# Substitutions in a minibinder against Sm D2

The target was small nuclear ribonucleoprotein Sm D2 from Tubulinosematidae.

Target sequence: MFLEEYKDKLSYKEIRAYTKKILTEGPFKILHKAKRDQIKILINLKNNHKIYANILAYDKHFNLILINAIEIYKRKNKGKETTHKKLGNIFLRGDNVVLIVLIN

Starting binder: HPIDLIEEAKKETEEFARKVRFLIKQSIAALKRMRKKLKRMIERGDSKEEIQKQRDEIIDLEEIHAQLIQALIDAEQTLKKLNN

Backbone model:
């Protein structure tokens, strides 16, 4: 049950019910889907490295706990060779992220 | 079919914030109505049980209002992070 934007007055009981639903569901439906379905994600970081991982958990501030994480980057002065480094389980602050793409 | 999770999270957080702002506005208006009703209940001598139920519902809605304010603060902080 969702808000009716044009409803002029909500009763106490309606406000209570809608608030419970909204706060329980939270803002991040797409992250919930990625976690639930164990969809791989590719994360571009501000340092131009990438992380390939699954989401174990997230919070309301867009911080992530990642599992099976692999860091992907190119070495300086070695041409365009790509290096893969296993990171395992990591915590990632949302403010280090430039882009996240779902990988099917 | 790549999906930009950051852009989707921004859209979802903006929608969440909009819903929370709507509920905040509704809670303020409802509290005004409930407090007027409580005053009338006391003046006309409604039972202590009925008056206490109305007081309890006002207190619950005040707590809901505080929760909504905190949720809005959190959502706005998240949008600031996602826009940087």

All structures and binding outcomes here were computed, and none was measured in an experiment.

## 1. E12F+K19I+L23M

The E12F+K19I+L23M mutant was predicted to be a worse binder than the starting design, which remained the baseline. In the binder's first helix, Glu12 had hydrogen-bonded to the backbone of target Lys29 and Ile30. A phenylalanine side chain cannot do that, and it found no stable partner. Binder Ile19 added target Met1 and binder Met23 reached more hydrophobic surface, but the pose shifted and the binder's N-terminal loop lost its hold on target Leu99 and Leu102.

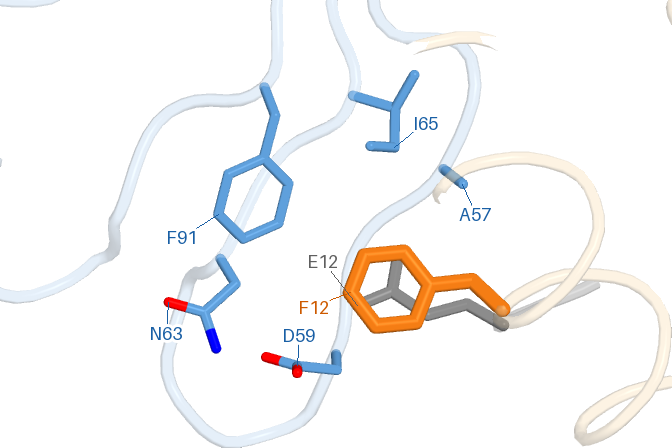
E12F near target Asp59, Asn63 and Phe91, with the old binder overlaid on the new pose (old side chain gray, new one orange, target residues blue). Dashes in these pictures mark polar contacts in a single prediction; the text follows the consensus of the predictions, so the two can differ.

## 2. Q26D+S27I

If tested, Q26D+S27I should come out behind the baseline. Binder Gln26 had hydrogen-bonded to the backbone of target Asp8 and Leu10, whereas aspartate merely rested against Leu10. Being shorter and lacking an amide donor, it was probably a poor match for that loop. Binder Ile27 made firmer contact with target Ile15, but this evidently did not compensate.

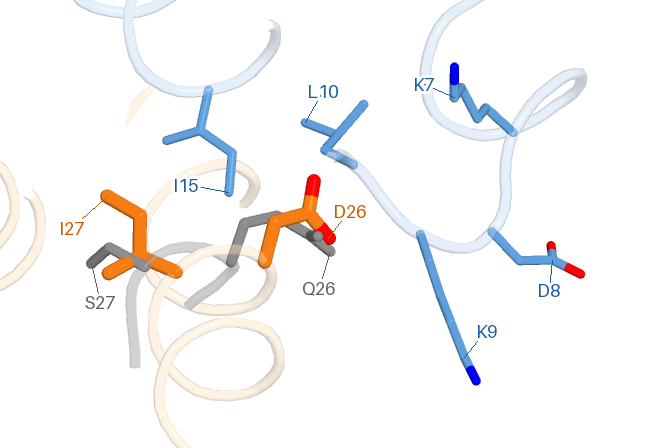
Q26D+S27I beside target Asp8, Leu10 and Ile15.

## 3. D4N+A9L+E12Q

In this model, D4N+A9L+E12Q appeared to leave the binder better at binding the target, and it became the baseline. Binder Leu9 kept alanine's contacts with target Phe28 and Phe62 and extended to Leu31, plausibly filling that hydrophobic patch more fully. Binder Gln12 preserved the hydrogen bonds to the backbone of target Lys29 and Ile30 without carrying a charge.

In the binder's N-terminal loop, Asn4 only grazed target Leu99, where aspartate had made steady contact. The neighboring backbone pairing rearranged, and binder Lys81 gained a hydrogen bond to target His61. With all three substitutions arriving together, none could be credited alone.

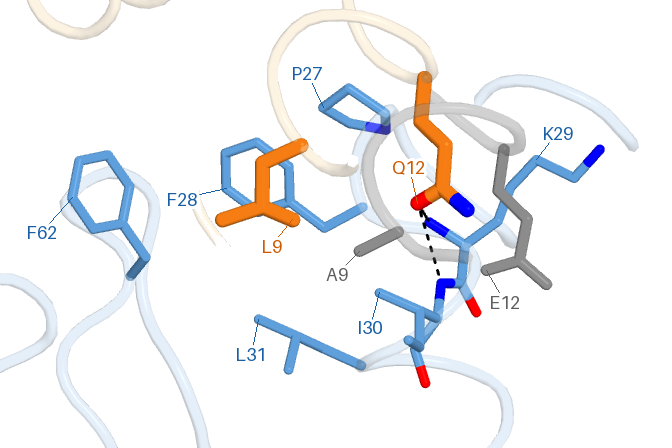
E12Q and A9L with target Phe28, Lys29, Ile30, Leu31 and Phe62.

## 4. P2G+L68Q

Here the mutant was P2G+L68Q, and predicted binding was diminished. Binder Pro2 had lain against Leu99 and Val101 on a target strand, while glycine only brushed Val101 and may have made the loop floppier. In the binder's second helix, Gln68 kept leucine's contact with target Thr19 and added a hydrogen bond to it. Such a bond need not be a net gain, since the amide must shed water to form it.

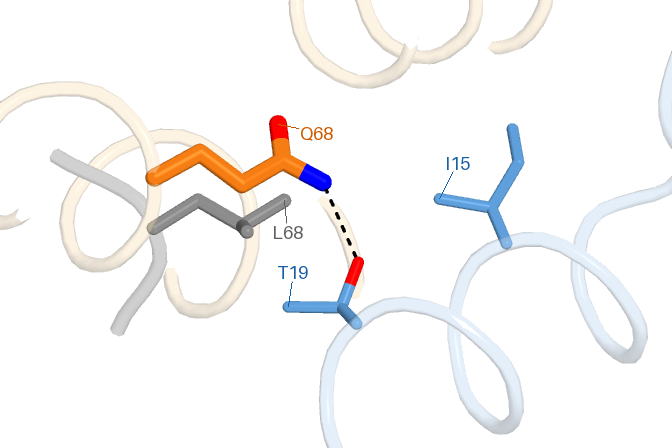
L68Q next to target Ile15 and Thr19.

## 5. L5I+L9I+F16L

Against the target, L5I+L9I+F16L made for a worse predicted binder. Both new isoleucines touched more of the target, including Ile30, and binder Ile5 paired its backbone with target Ile100. However, binder Leu16 no longer reached target Leu23 and Gly26 as the phenylalanine ring had, and binder Gln12 lost its hydrogen bonds to the target backbone. Those losses may have outweighed the gains nearer the N-terminus.

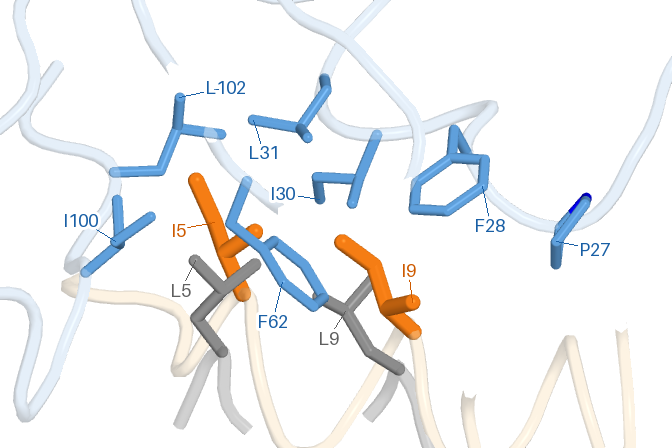
L5I and L9I near target Phe28, Ile30, Leu31, Phe62 and Ile100, with the old binder overlaid on the new pose.

## 6. I3Q+L9I+L61H

The I3Q+L9I+L61H mutant was computed to bind the target less well than the baseline. Binder Leu61 had spanned target Tyr12 and Ile15, but the more polar histidine kept only Tyr12. Binder residue 3 gave up target Ile30 and switched its backbone pairing from target Ile100 to Leu102. Binder Ile9 again picked up target Ile30, while binder Gln12 stopped leaning on that residue, hinting that the branched side chain disturbed how the helix sat.

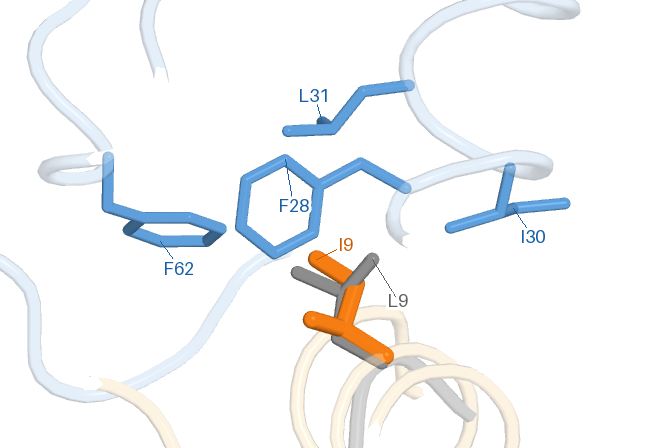
L9I among target Phe28, Ile30, Leu31 and Phe62, with the old binder overlaid on the new pose.

## 7. P2S+L9M+K19I

In an experiment, P2S+L9M+K19I would be expected to trail the baseline. Each substitution gave something up. Binder Ser2 lost target Leu99 and only skimmed Val101, binder Met9 kept target Phe28 and Phe62 but missed Leu31, and binder Ile19 dropped target Phe2. Replacing binder Lys19 did remove a positive charge from near target Lys29, but any relief was apparently too small to offset the thinner packing.

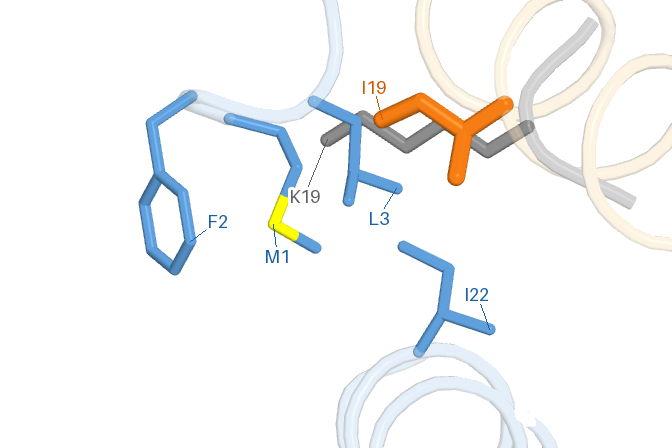
K19I with target Met1, Phe2, Leu3 and Ile22.

## 8. L9F+A30Y

As modeled, L9F+A30Y appeared to leave the binder worse at binding the target. Despite its size, binder Phe9 contacted only target Phe28 and Phe62 and lost Leu31, suggesting that shape mattered more than bulk there. Binder Tyr30 reached target Ser11, Tyr12 and Ile15, where alanine had made little contact, but nearby binder Arg33 came away from target Lys9.

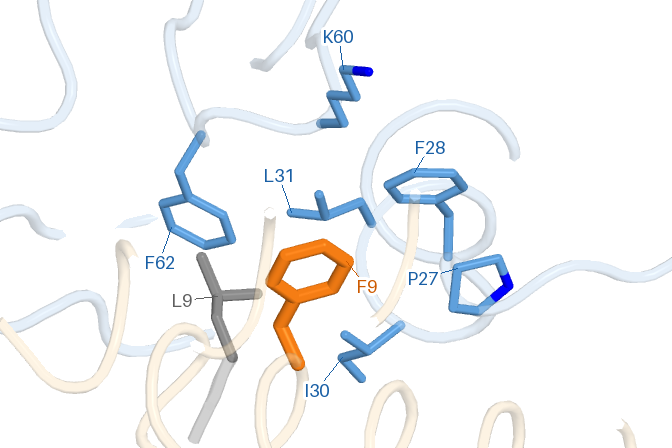
L9F facing target Phe28, Leu31 and Phe62.

## 9. Q12M+F16Y+L68F

This mutant carried Q12M+F16Y+L68F, and computed binding was greatly diminished. Binder Met12 could not reproduce glutamine's hydrogen bonds to the backbone of target Lys29 and Ile30, and it only grazed Pro27. Binder Tyr16 lost target Leu23 but hydrogen-bonded to the backbone of target Ile22, while binder Phe68 spread from target Thr19 onto Ile15 and Leu23. The lost polar anchor at binder position 12 was a plausible cause, though it was not isolated.

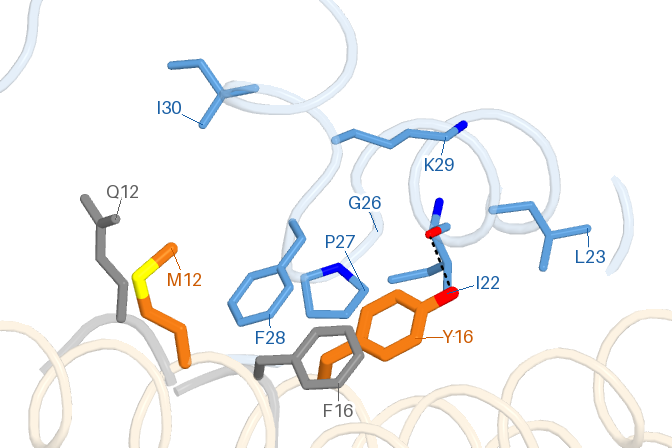
F16Y and Q12M along target Ile22, Pro27, Lys29 and Ile30.

## 10. L9H+F16V+K81R

L9H+F16V+K81R made for a poorer binder in the prediction. Binder His9 hydrogen-bonded to the backbone of target Lys60, but it lost target Leu31 and put a polar ring into a greasy patch. Binder Val16 retained only target Pro27, and binder Arg81 lost lysine's hydrogen bond to target His61. As in the mutant carrying F16L, binder Gln12 also let go of the target backbone.

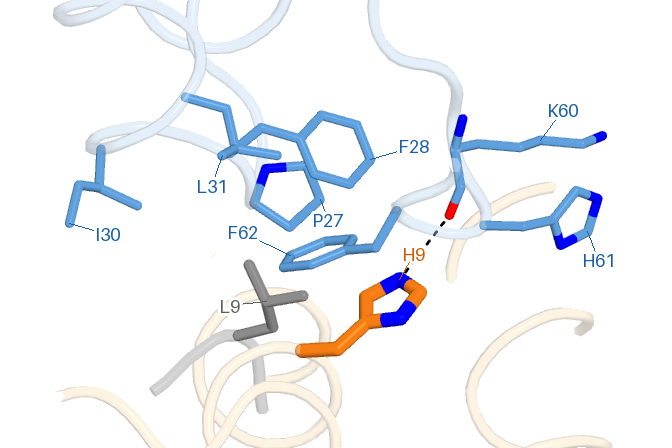
L9H with target Phe28, Leu31, Lys60, His61 and Phe62.

## 11. K19R+F22Y+E57N

The K19R+F22Y+E57N mutant was predicted to be about as good a binder as the baseline, and it was not carried forward. Binder Arg19 formed a salt bridge with target Glu4 while staying close to the like charge of target Lys29. Binder Tyr22 added hydrogen bonds to the backbone of target Glu4 and Lys7, and binder Asn57 touched target Tyr12 as glutamate had. The new polar bonds may have been worth little because water competes well for such a loop.

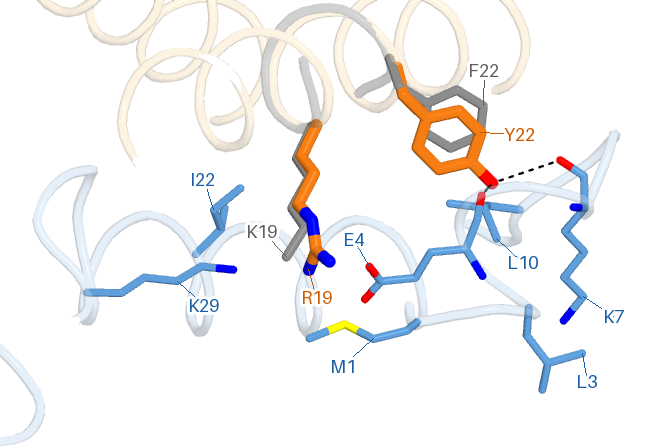
K19R and F22Y near target Glu4, Lys7, Leu10, Ile22 and Lys29.

## 12. F16Y+E57L

If tested, F16Y+E57L should come out far ahead of the baseline, and it took over that role. Binder Tyr16 lay on target Ile22, Gly26 and Pro27, without phenylalanine's contact to Leu23. In the second helix, binder Leu57 replaced a charged side chain against target Tyr12, and a nonpolar partner plausibly suited that ring better. Binder Leu5 also gained a backbone hydrogen bond with target Val98.

These modest contact changes did not fully explain so large a gain. F16Y had also been part of mutant 9, a reminder that a combination's outcome is not a verdict on each member.

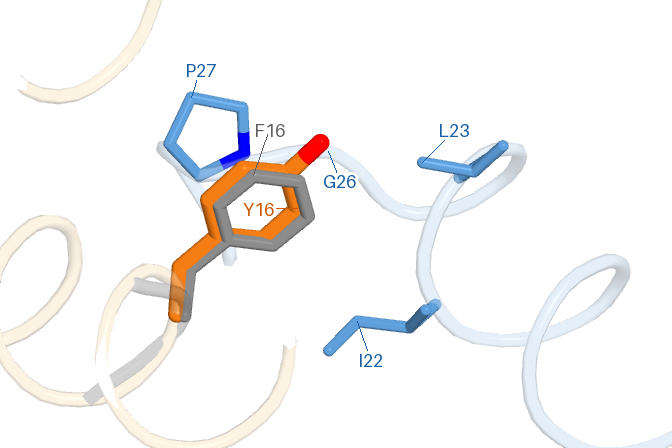
F16Y beside target Ile22, Leu23, Gly26 and Pro27.

## 13. Q12E+Q26H

In this model, Q12E+Q26H appeared to leave the binder far worse at binding the target. Binder His26 still touched target Leu10 and Ile15 and added Lys9, but like aspartate earlier it lost the hydrogen bonds to the backbone of target Asp8 and Leu10. Binder Glu12 kept glutamine's contacts. Farther off, binder Leu5 lost its backbone pairing with target Val98, and binder Ile6 left target Phe62.

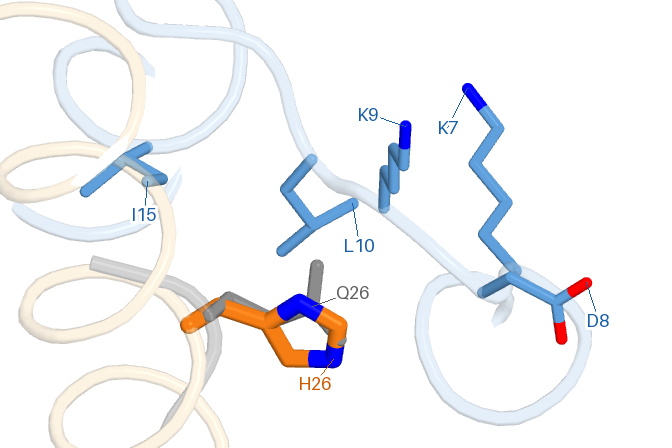
Q26H alongside target Asp8, Lys9, Leu10 and Ile15.

## 14. Q12E+F22Y

Here Q12E+F22Y was examined, and predicted binding was sharply diminished. Binder Tyr22 traded target Glu5 for Tyr6 and hydrogen-bonded to the backbone of target Lys7. Binder Glu12 again kept its local contacts, while binder Leu5 and Ile6 again lost target Val98 and Phe62, respectively. Because F22Y had appeared in a neutral mutant and Q12E in two large losses, suspicion fell on the charge at position 12, although its own contacts offered no explanation.

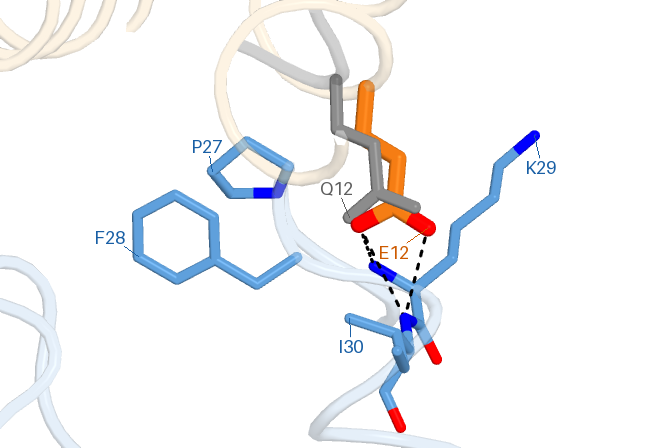
Q12E with target Pro27, Phe28, Lys29 and Ile30.

## 15. P2N+Y16F+I28T

Against the target, P2N+Y16F+I28T made for a far worse binder in the calculation. Binder Phe16 regained target Leu23, and binder residue 2 moved from target Val101 to Leu99. Binder Ile3 and Leu5 both lost their backbone hydrogen bonds to the target strand, perhaps because proline had helped shape the loop. Binder position 28 made no lasting target contact before or after, so any effect of threonine was presumably indirect.

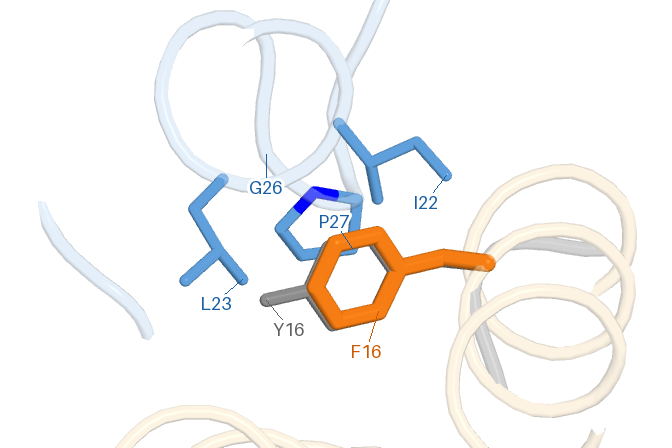
Y16F next to target Ile22, Leu23, Gly26 and Pro27.

## 16. P2K+L57Y+A71E

The P2K+L57Y+A71E mutant was predicted to be a much worse binder than the baseline. Binder Lys2 touched target Leu99 as well as Val101, and binder Tyr57 stayed on target Tyr12. Binder Glu71 brought a charge up against hydrophobic target Leu23, which alanine had only skimmed, possibly at a desolvation cost. Although binder Asp74 gained a salt bridge with target Lys60, binder Leu9 lost target Leu31 and binder Leu5 lost its pairing with target Val98.

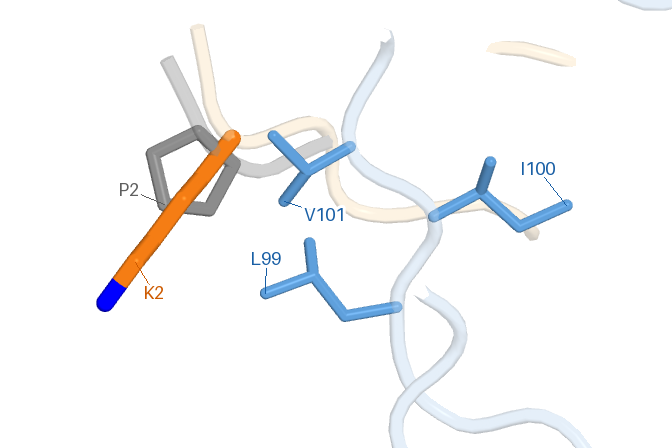
P2K beside target Leu99, Ile100 and Val101.

## 17. Q12D+Y16T+M34W

If tested, Q12D+Y16T+M34W should fall far behind the baseline. Binder Asp12 still hydrogen-bonded to the backbone of target Lys29 and Ile30 but restored the negative charge. Binder Thr16 held only target Pro27, losing the ring's coverage of Ile22 and Gly26. Binder Trp34 found no partner beyond target Tyr12, which methionine had already touched, and binder Arg33 and Leu5 lost their hydrogen bonds to target Leu10 and Val98, respectively.

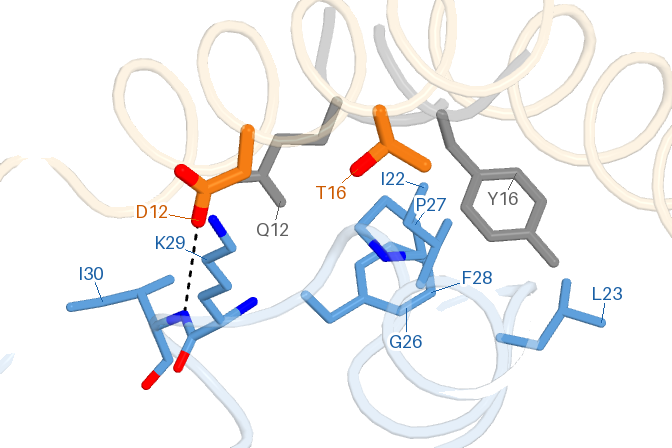
Q12D and Y16T with target Ile22, Gly26, Pro27, Lys29 and Ile30.

## What this target wants from a binder

The best design was mutant 12, which carried D4N+A9L+E12Q+F16Y+E57L relative to the start. It was predicted to bind far better than the starting design, and its interface was modeled with confidence.

Final binder: HPINLIEELKKQTEEYARKVRFLIKQSIAALKRMRKKLKRMIERGDSKEEIQKQRDLIIDLEEIHAQLIQALIDAEQTLKKLNN

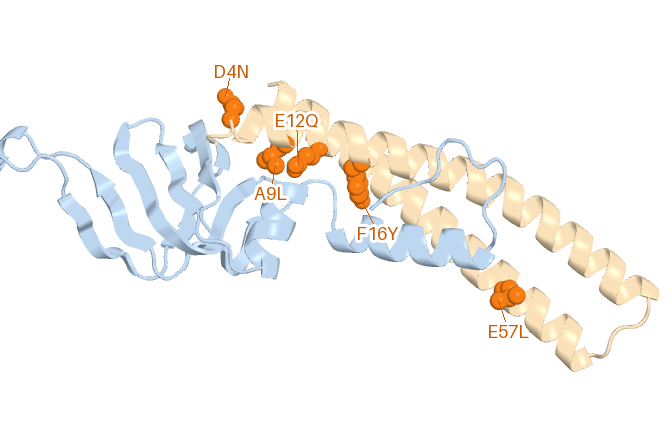
The final complex, with the target pale blue, the binder pale orange and side chains that differ from the start shown as orange spheres.

Every mutant combined substitutions, so preferences at single positions are inferences. On the binder's first helix, the predictions favored leucine at position 9 for target Phe28, Leu31 and Phe62, and an aromatic ring at 16, tyrosine in the best design, across target Ile22, Gly26 and Pro27. They favored neutral glutamines where the target offered backbone: binder position 12 for target Lys29 and Ile30, and binder position 26 for target Asp8 and Leu10.

On the binder's second helix, they favored leucines at 57, 61 and 68 along target Tyr12, Ile15 and Thr19. At the N-terminus, they favored keeping binder Pro2 and the backbone pairing with target Val98 and Ile100.

The predictions argued against acidic or hydrophobic residues at binder position 12, smaller side chains at 16, and polar replacements at 61, 68 or 71. Extra bulk or new hydrogen bonds generally did not pay when existing anchors were lost along the way.